Biochemist: The target is the metal-binding protein SmbP: MKMKKISTVASSAILALMISGNVFAAENAEGVKEHMGLTLEKTKEAQAAAAAGNKEECVKSIKAAKQHYKEVTGDAAGKPLQDAVKVLKVGQEECEKGDTQKAASTLTEVVSAIDKINAAVK

The starting minibinder is: SELAEMADKIVRRTARRQGKMLSFQETQIITRVIMINVREKGATGKAMEDMITRIADRIVAAFG

The predicted pose of the binder on its target:
Amino acid sequence: MKMKKISTVASSAILALMISGNVFAAENAEGVKEHMGLTLEKTKEAQAAAAAGNKEECVKSIKAAKQHYKEVTGDAAGKPLQDAVKVLKVGQEECEKGDTQKAASTLTEVVSAIDKINAAVK
Amino acid sequence: SELAEMADKIVRRTARRQGKMLSFQETQIITRVIMINVREKGATGKAMEDMITRIADRIVAAFG
């Protein structure tokens, strides 16, 4: 009884929230800068966590960086960013395996690449 | 907090010693990561300060 009614209502609420996400679709250059900045910030958090030897914190921060990367649109979302994210995924695998010092080095490359993209987009 | 102030002070000192130019945001990121890792180990007093210093050395060296 209660499960069926609750599931139906929850489905409708989820759909409404996705539609009302028009703010994301209508975002301008400020929104792109914000998500690029958060992508960089979370990558630096992962770099620091990997350097500290904390693989769990590293992976968590990389996942957060990838969430923000997915919101990046326009010229910033081109091949240089896509290539940087491929290296970010390598860093995630290294942290998951416990190769955190190697991951720190890999993530330094990612930070450098994203910094260059941010400078070009300004 | 006392831990946050100590970690921040050590991070800034470490950056100067290593010749690194950290932004304010980078300093805050590193300090927060150190606090998480130090709290996980439960060190206090001098042992805590030494641990913060060792972790800061590793993290700051990885930056820049």

Structural biologist: Every structure and binding outcome here is a computed prediction, not a measurement.

Biochemist: Round 1 pairs E26F with F63L. Is predicted binding better than, worse than or the same as the start's?

Structural biologist: Worse. The binder's Glu26, on helix 2, makes a salt bridge with target Lys44, and its loop residue Phe63 rests against target Lys44, Gln47 and Ala48. The variant has no reliable pose, and I can't separate losing the charge from losing the ring.

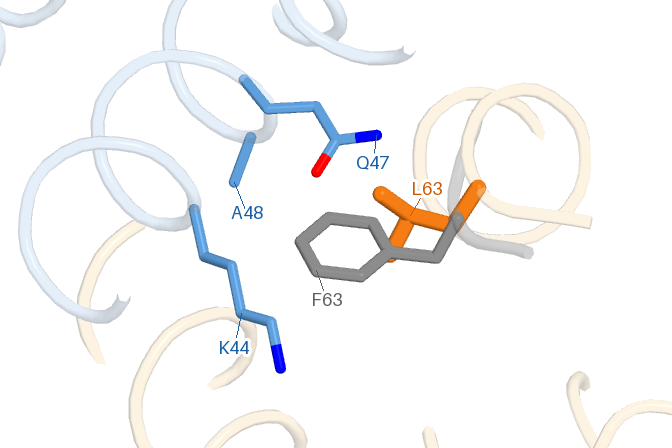
F63L overlaid on the earlier pose, with the old side chain gray, the new one orange, and target Lys44, Gln47 and Ala48 blue. Each close-up shows one of several predicted models, with close polar atoms joined by dashes; only those that persist from model to model count as bonds in the text.

Biochemist: How does E26D compare with the start in predicted affinity?

Structural biologist: It far outperforms it and becomes the running best. Aspartate keeps the salt bridge to target Lys44, and binder Arg32 gains one to target Glu41. The shorter acid may let the helix settle where both pairings work.

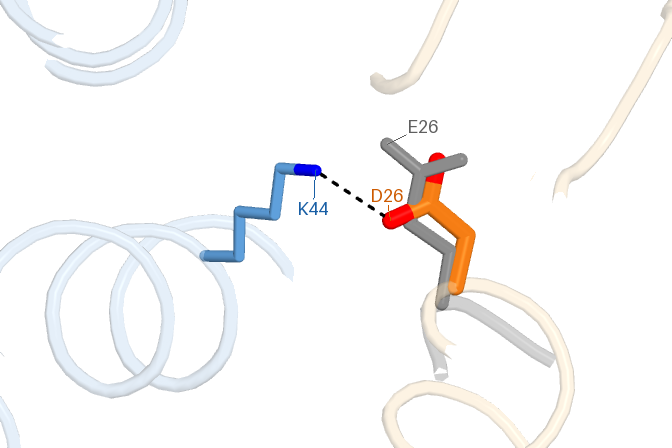
E26D beside target Lys44.

Biochemist: With Asp26 kept in the binder, does A62V help or hurt?

Structural biologist: It hurts predicted binding badly. Binder Ala62, on helix 3, hydrogen-bonds through its backbone to target Gln47 and Thr108. With valine the binder adopts a different pose, placing that residue against target Ile117 and Ala120. Perhaps this version of the interface can't accommodate the branched side chain.

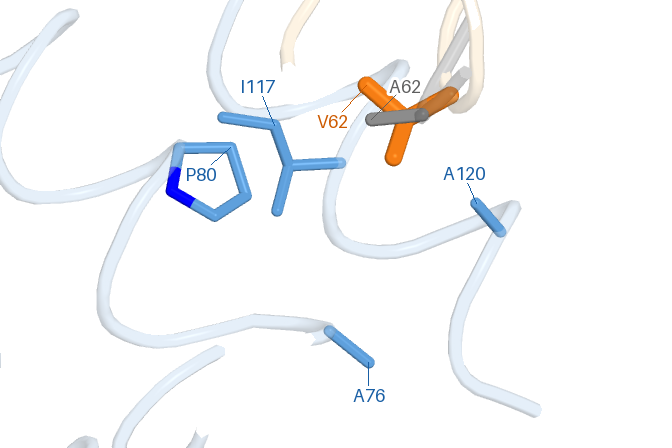
A62V, with the old binder overlaid on the new pose, near target Ala76, Pro80, Ile117 and Ala120.

Biochemist: Tell me what R58F does to modelled affinity.

Structural biologist: It lowers it sharply. Binder Arg58, on helix 3, hydrogen-bonds to the backbone of target Ala51. A phenyl ring can't do that, and only grazes target Ala51 and Gln101. Binder Ile59 also loses its packing on Ala51, so the ring may disturb its neighbour.

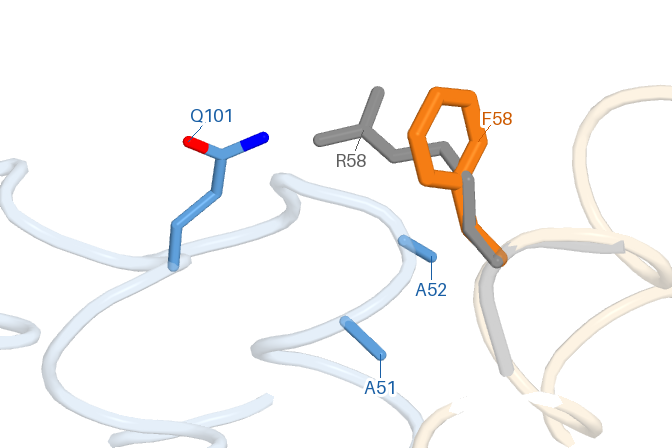
R58F near target Ala51, Ala52 and Gln101.

Biochemist: How is predicted binding affected by R32F?

Structural biologist: Negatively. Binder Arg32, on helix 2, forms salt bridges with target Glu41 and Glu45, whereas phenylalanine simply lies against Glu45. A neutral ring seems a poor substitute for a positive charge beside this acidic patch.

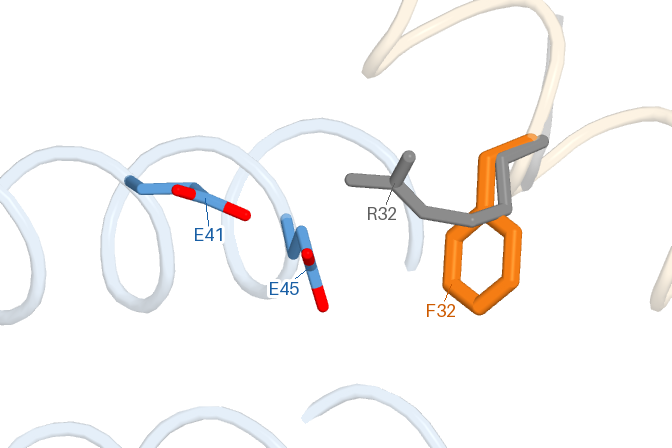
R32F beside target Glu41 and Glu45.

Biochemist: Is computed binding diminished in the N37D variant?

Structural biologist: Yes, greatly. Binder Asn37, on helix 2, hydrogen-bonds to target Asn54 and sits against it, but the variant can't be placed with confidence. Aspartate has a similar shape, yet lacks the amide's hydrogen-bond donor and brings negative charge near target Glu57, either of which could matter.

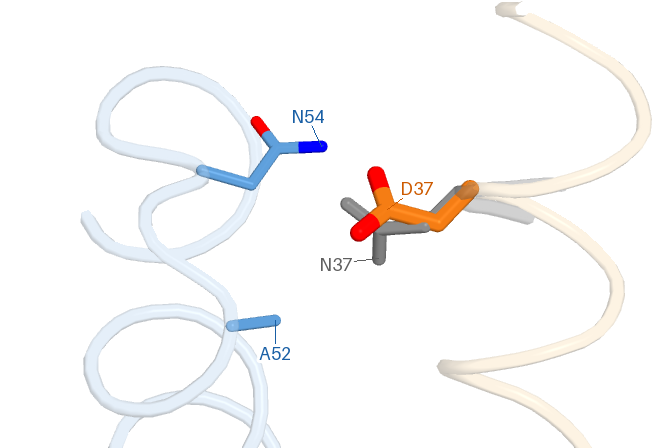
N37D overlaid on the earlier pose, near target Ala52 and Asn54.

Biochemist: In round 7, is I55L predicted to bind better than, worse than or the same as the running best?

Structural biologist: Better, so it joins E26D in the running best. Binder Ile55, on helix 3, hardly reaches target Ala52, while leucine packs against it. Moving the branch farther from the backbone apparently puts nonpolar surface where the alanine's methyl group can meet it.

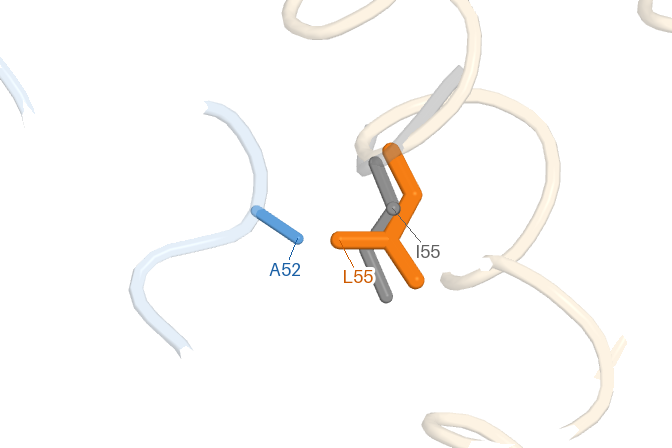
I55L beside target Ala52.

Biochemist: How does R58N with A62V compare with that design in expected affinity?

Structural biologist: It outperforms it, and both mutations are carried forward. Binder Asn58 only brushes target Ala51, giving up arginine's hydrogen bond. Binder Val62 loses the backbone bond to target Thr108, but keeps the one to Gln47 and now packs there too. Meanwhile, target Glu57 gains a hydrogen bond from binder Asn37 and is no longer close to the like charge of binder Glu40. This round alone can't assign the credit.

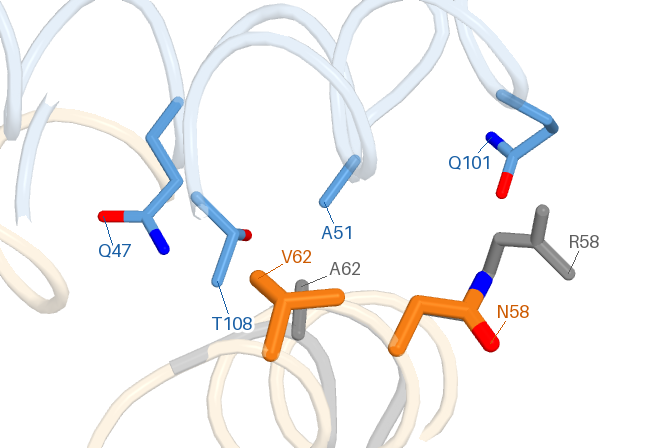
A62V and R58N near target Gln47, Ala51, Gln101 and Thr108.

Biochemist: Does N37A help or hurt?

Structural biologist: It hurts predicted binding severely. The binder's Asn37 now hydrogen-bonds to target Asn54 and Glu57, which a methyl group cannot do, and no dependable pose emerges. Since alanine adds no charge, losing the amide appears costly in itself.

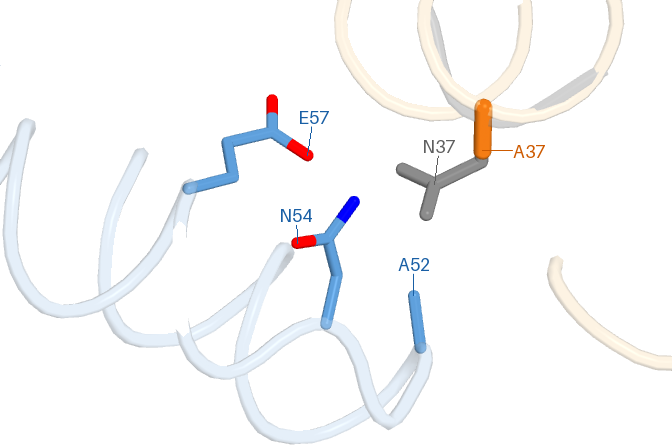
N37A overlaid on the earlier pose, near target Ala52, Asn54 and Glu57.

Biochemist: What does N58R do to computed affinity?

Structural biologist: It leaves it about unchanged, so the running best keeps Asn58. Arginine only skims target Ala51 and Ala52, without regaining its hydrogen bond. That points to binder Val62 as the source of round 8's gain. This variant differs from round 3's only by I55L, so valine's effect seems to depend on that leucine.

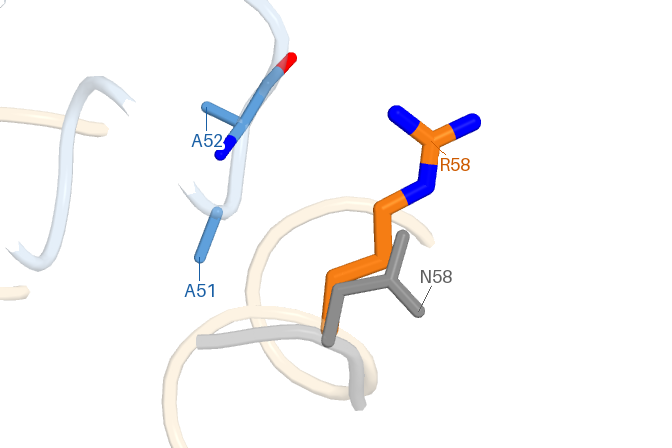
N58R near target Ala51 and Ala52.

Biochemist: How does D26K affect modelled binding?

Structural biologist: Very negatively. Binder Asp26 lies against target Lys44 and forms a salt bridge with it. The variant has no trustworthy pose, but repulsion between facing lysines is a likely cause.

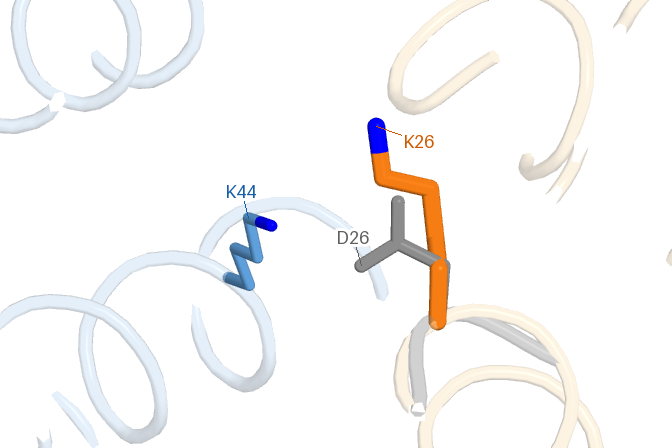
D26K overlaid on the earlier pose, beside target Lys44.

Biochemist: Is predicted binding diminished by N37V with I59L?

Structural biologist: Yes, greatly. Binder Val37 loses the hydrogen bonds to target Asn54 and Glu57. On helix 3, binder Ile59 covers target Ala48, Ala51 and Ala52, while leucine misses Ala52. Binder Asn58 gains a bond to the backbone of target Ala51, but target Gln47 loses its hydrogen bond with binder Val62 and its packing with binder Phe63. Either mutation could be responsible.

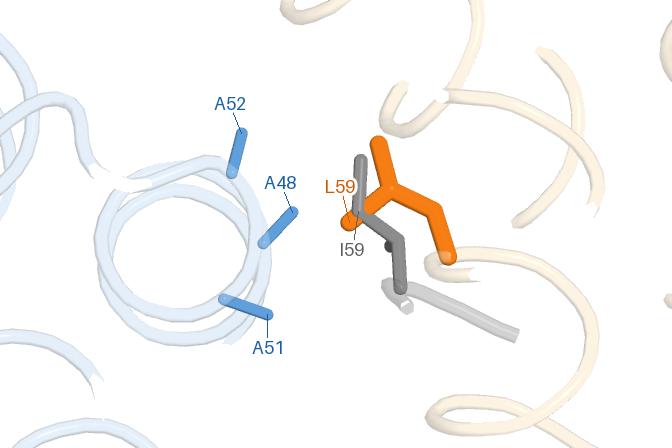
I59L near target Ala48, Ala51 and Ala52.

Biochemist: Is I29R better than, worse than or the same as the running best in predicted binding?

Structural biologist: Far worse. Binder Ile29, on helix 2, nestles against target Glu41, Lys44 and Glu45. Arginine makes a salt bridge with Glu41 but brings its charge close to Lys44, and binder Asn37 loses its bond to target Glu57. The new bridge apparently can't cover those costs.

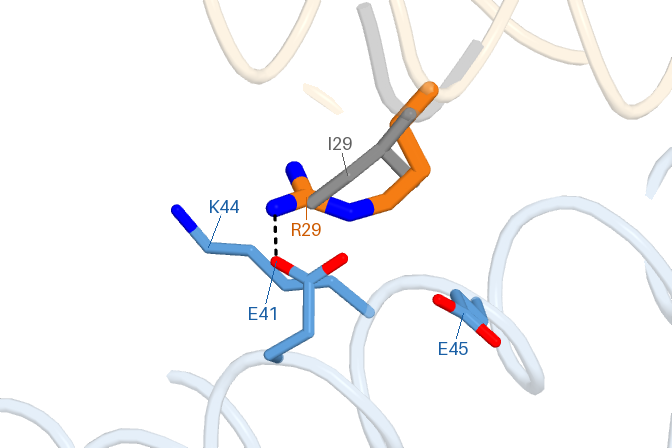
I29R among target Glu41, Lys44 and Glu45.

Biochemist: How does V33W with N37W compare in modelled affinity?

Structural biologist: It falls far short of the running best. Binder Val33, on helix 2, sits against target Ala48, and binder Asn37 bonds to target Asn54 and Glu57. The tryptophans may crowd this close approach as well as removing the amide, though without a credible pose I can't apportion blame.

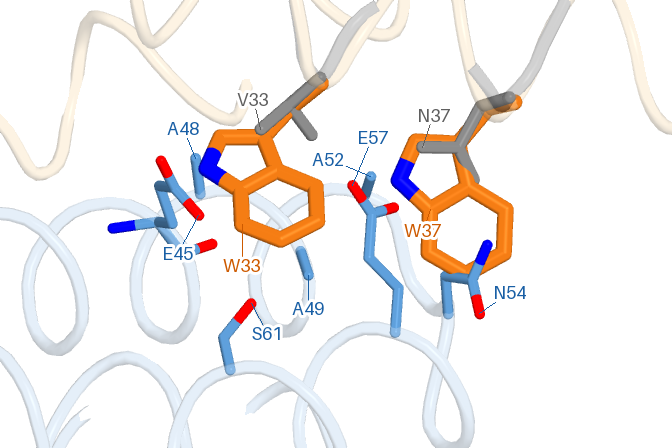
V33W and N37W overlaid on the earlier pose, near target Glu45, Ala48, Ala52, Asn54 and Glu57.

Biochemist: Does V33E with I59W help or hurt?

Structural biologist: It hurts expected binding badly. Binder Val33 and Ile59 both meet target Ala48, with Ile59 also covering Ala51 and Ala52. A charge and a bulky ring plausibly both fit poorly on those alanines, but the variant's placement is uncertain and neither mutation is isolated.

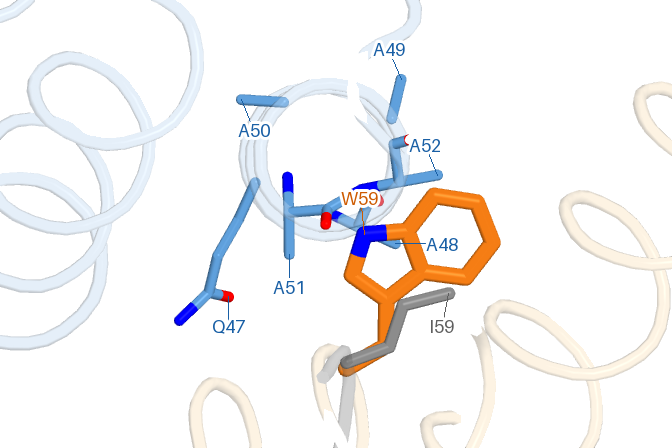
I59W overlaid on the earlier pose, along target Gln47 through Ala52.

Biochemist: Tell me what I29E does to predicted affinity.

Structural biologist: It lowers it steeply, leaving no convincing pose. Glutamate could pair with target Lys44, but would face target Glu41 and Glu45. Since either charge fares badly here, binder Ile29 probably suits this mixed patch by packing against the side chains' hydrocarbon stems.

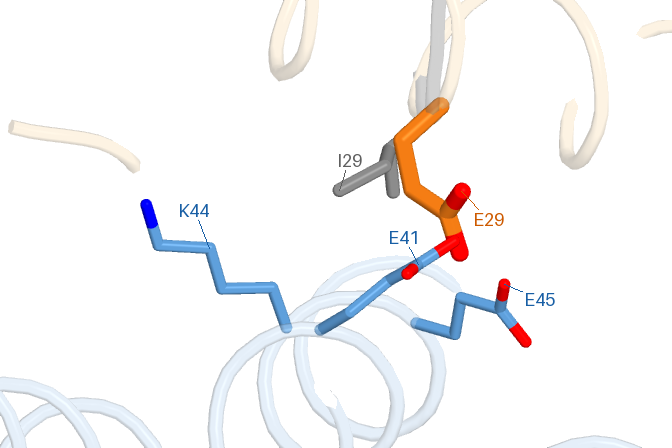
I29E overlaid on the earlier pose, among target Glu41, Lys44 and Glu45.

Biochemist: How is computed binding affected by Q25F with N37D?

Structural biologist: Negatively. Binder Gln25, on helix 2, scarcely meets target Glu41, and phenylalanine packs against it. Binder Asp37 keeps a hydrogen bond to target Asn54, but loses the packing there and the bond to target Glu57. The drop is milder than in round 6, but the background differs too, so I can't credit the phenylalanine.

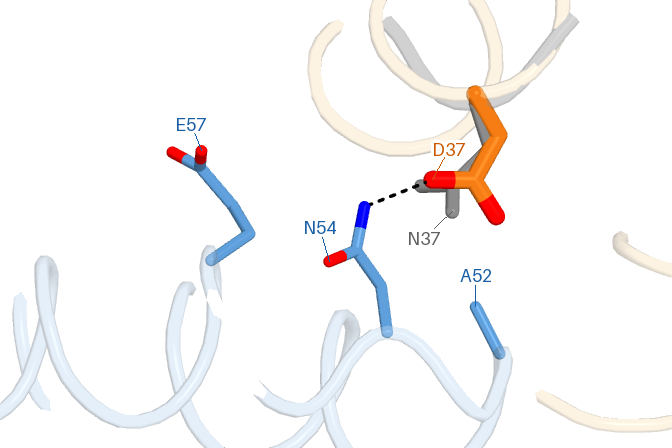
N37D near target Ala52, Asn54 and Glu57.

Biochemist: Is predicted binding diminished by I36K with V62A?

Structural biologist: Yes, it is. Binder Ile36, on helix 2, leans on target Glu57, and lysine keeps that contact while adding a salt bridge. However, Glu57 loses its bond to binder Asn37 and again lies near binder Glu40. Binder Ala62 regains the backbone bond to target Thr108 but gives up packing on target Gln47. The losses seem to outweigh the gains, though neither mutation can be singled out.

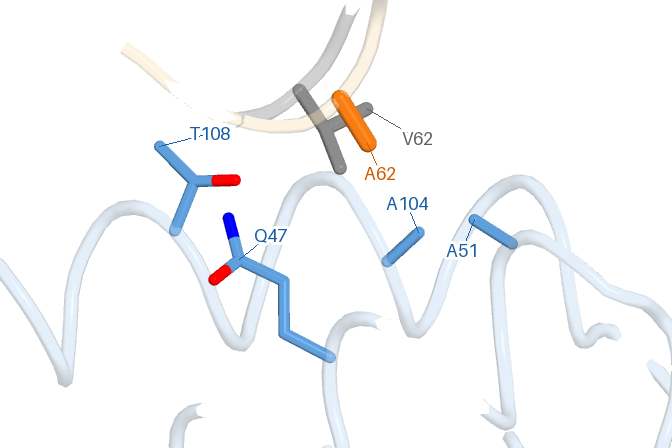
V62A near target Gln47, Ala51, Ala104 and Thr108.

Biochemist: Which design is best overall?

Structural biologist: Round 8's, carrying E26D, I55L, R58N and A62V. It has a confidently modelled interface and is predicted to bind far better than the start: SELAEMADKIVRRTARRQGKMLSFQDTQIITRVIMINVREKGATGKAMEDMITRLADNIVAVFG

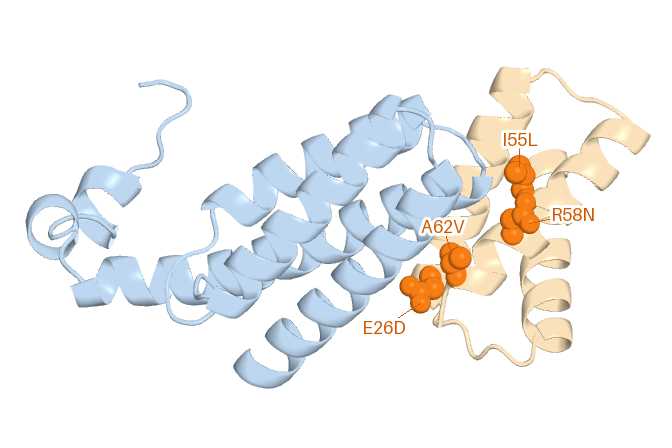
The whole final complex, with the target pale blue, the binder pale orange, and side chains that differ from the start as orange spheres.

Biochemist: So what does this target want from a binder?

Structural biologist: On binder helix 2, the predictions favor a short acid at position 26 for target Lys44, arginine at 32 for target Glu41 and Glu45, and uncharged isoleucine between them at 29. They also favor asparagine at 37, bonding to target Asn54 and Glu57: every variant replacing it fares worse.

Over target Ala48, Ala51 and Ala52, they favor moderately sized aliphatic side chains, namely the binder's Val33, Leu55 and Ile59. Binder Val62 and Phe63 cover target Gln47, though the valine is favored only alongside Leu55. Binder position 58 accepts asparagine or arginine in that setting.

They disfavor a binder with positive charge at 26, either charge at 29, or phenylalanine at 32 or 58. Bulk or charge over the alanines also looks unfavorable, although that evidence comes only from paired mutations.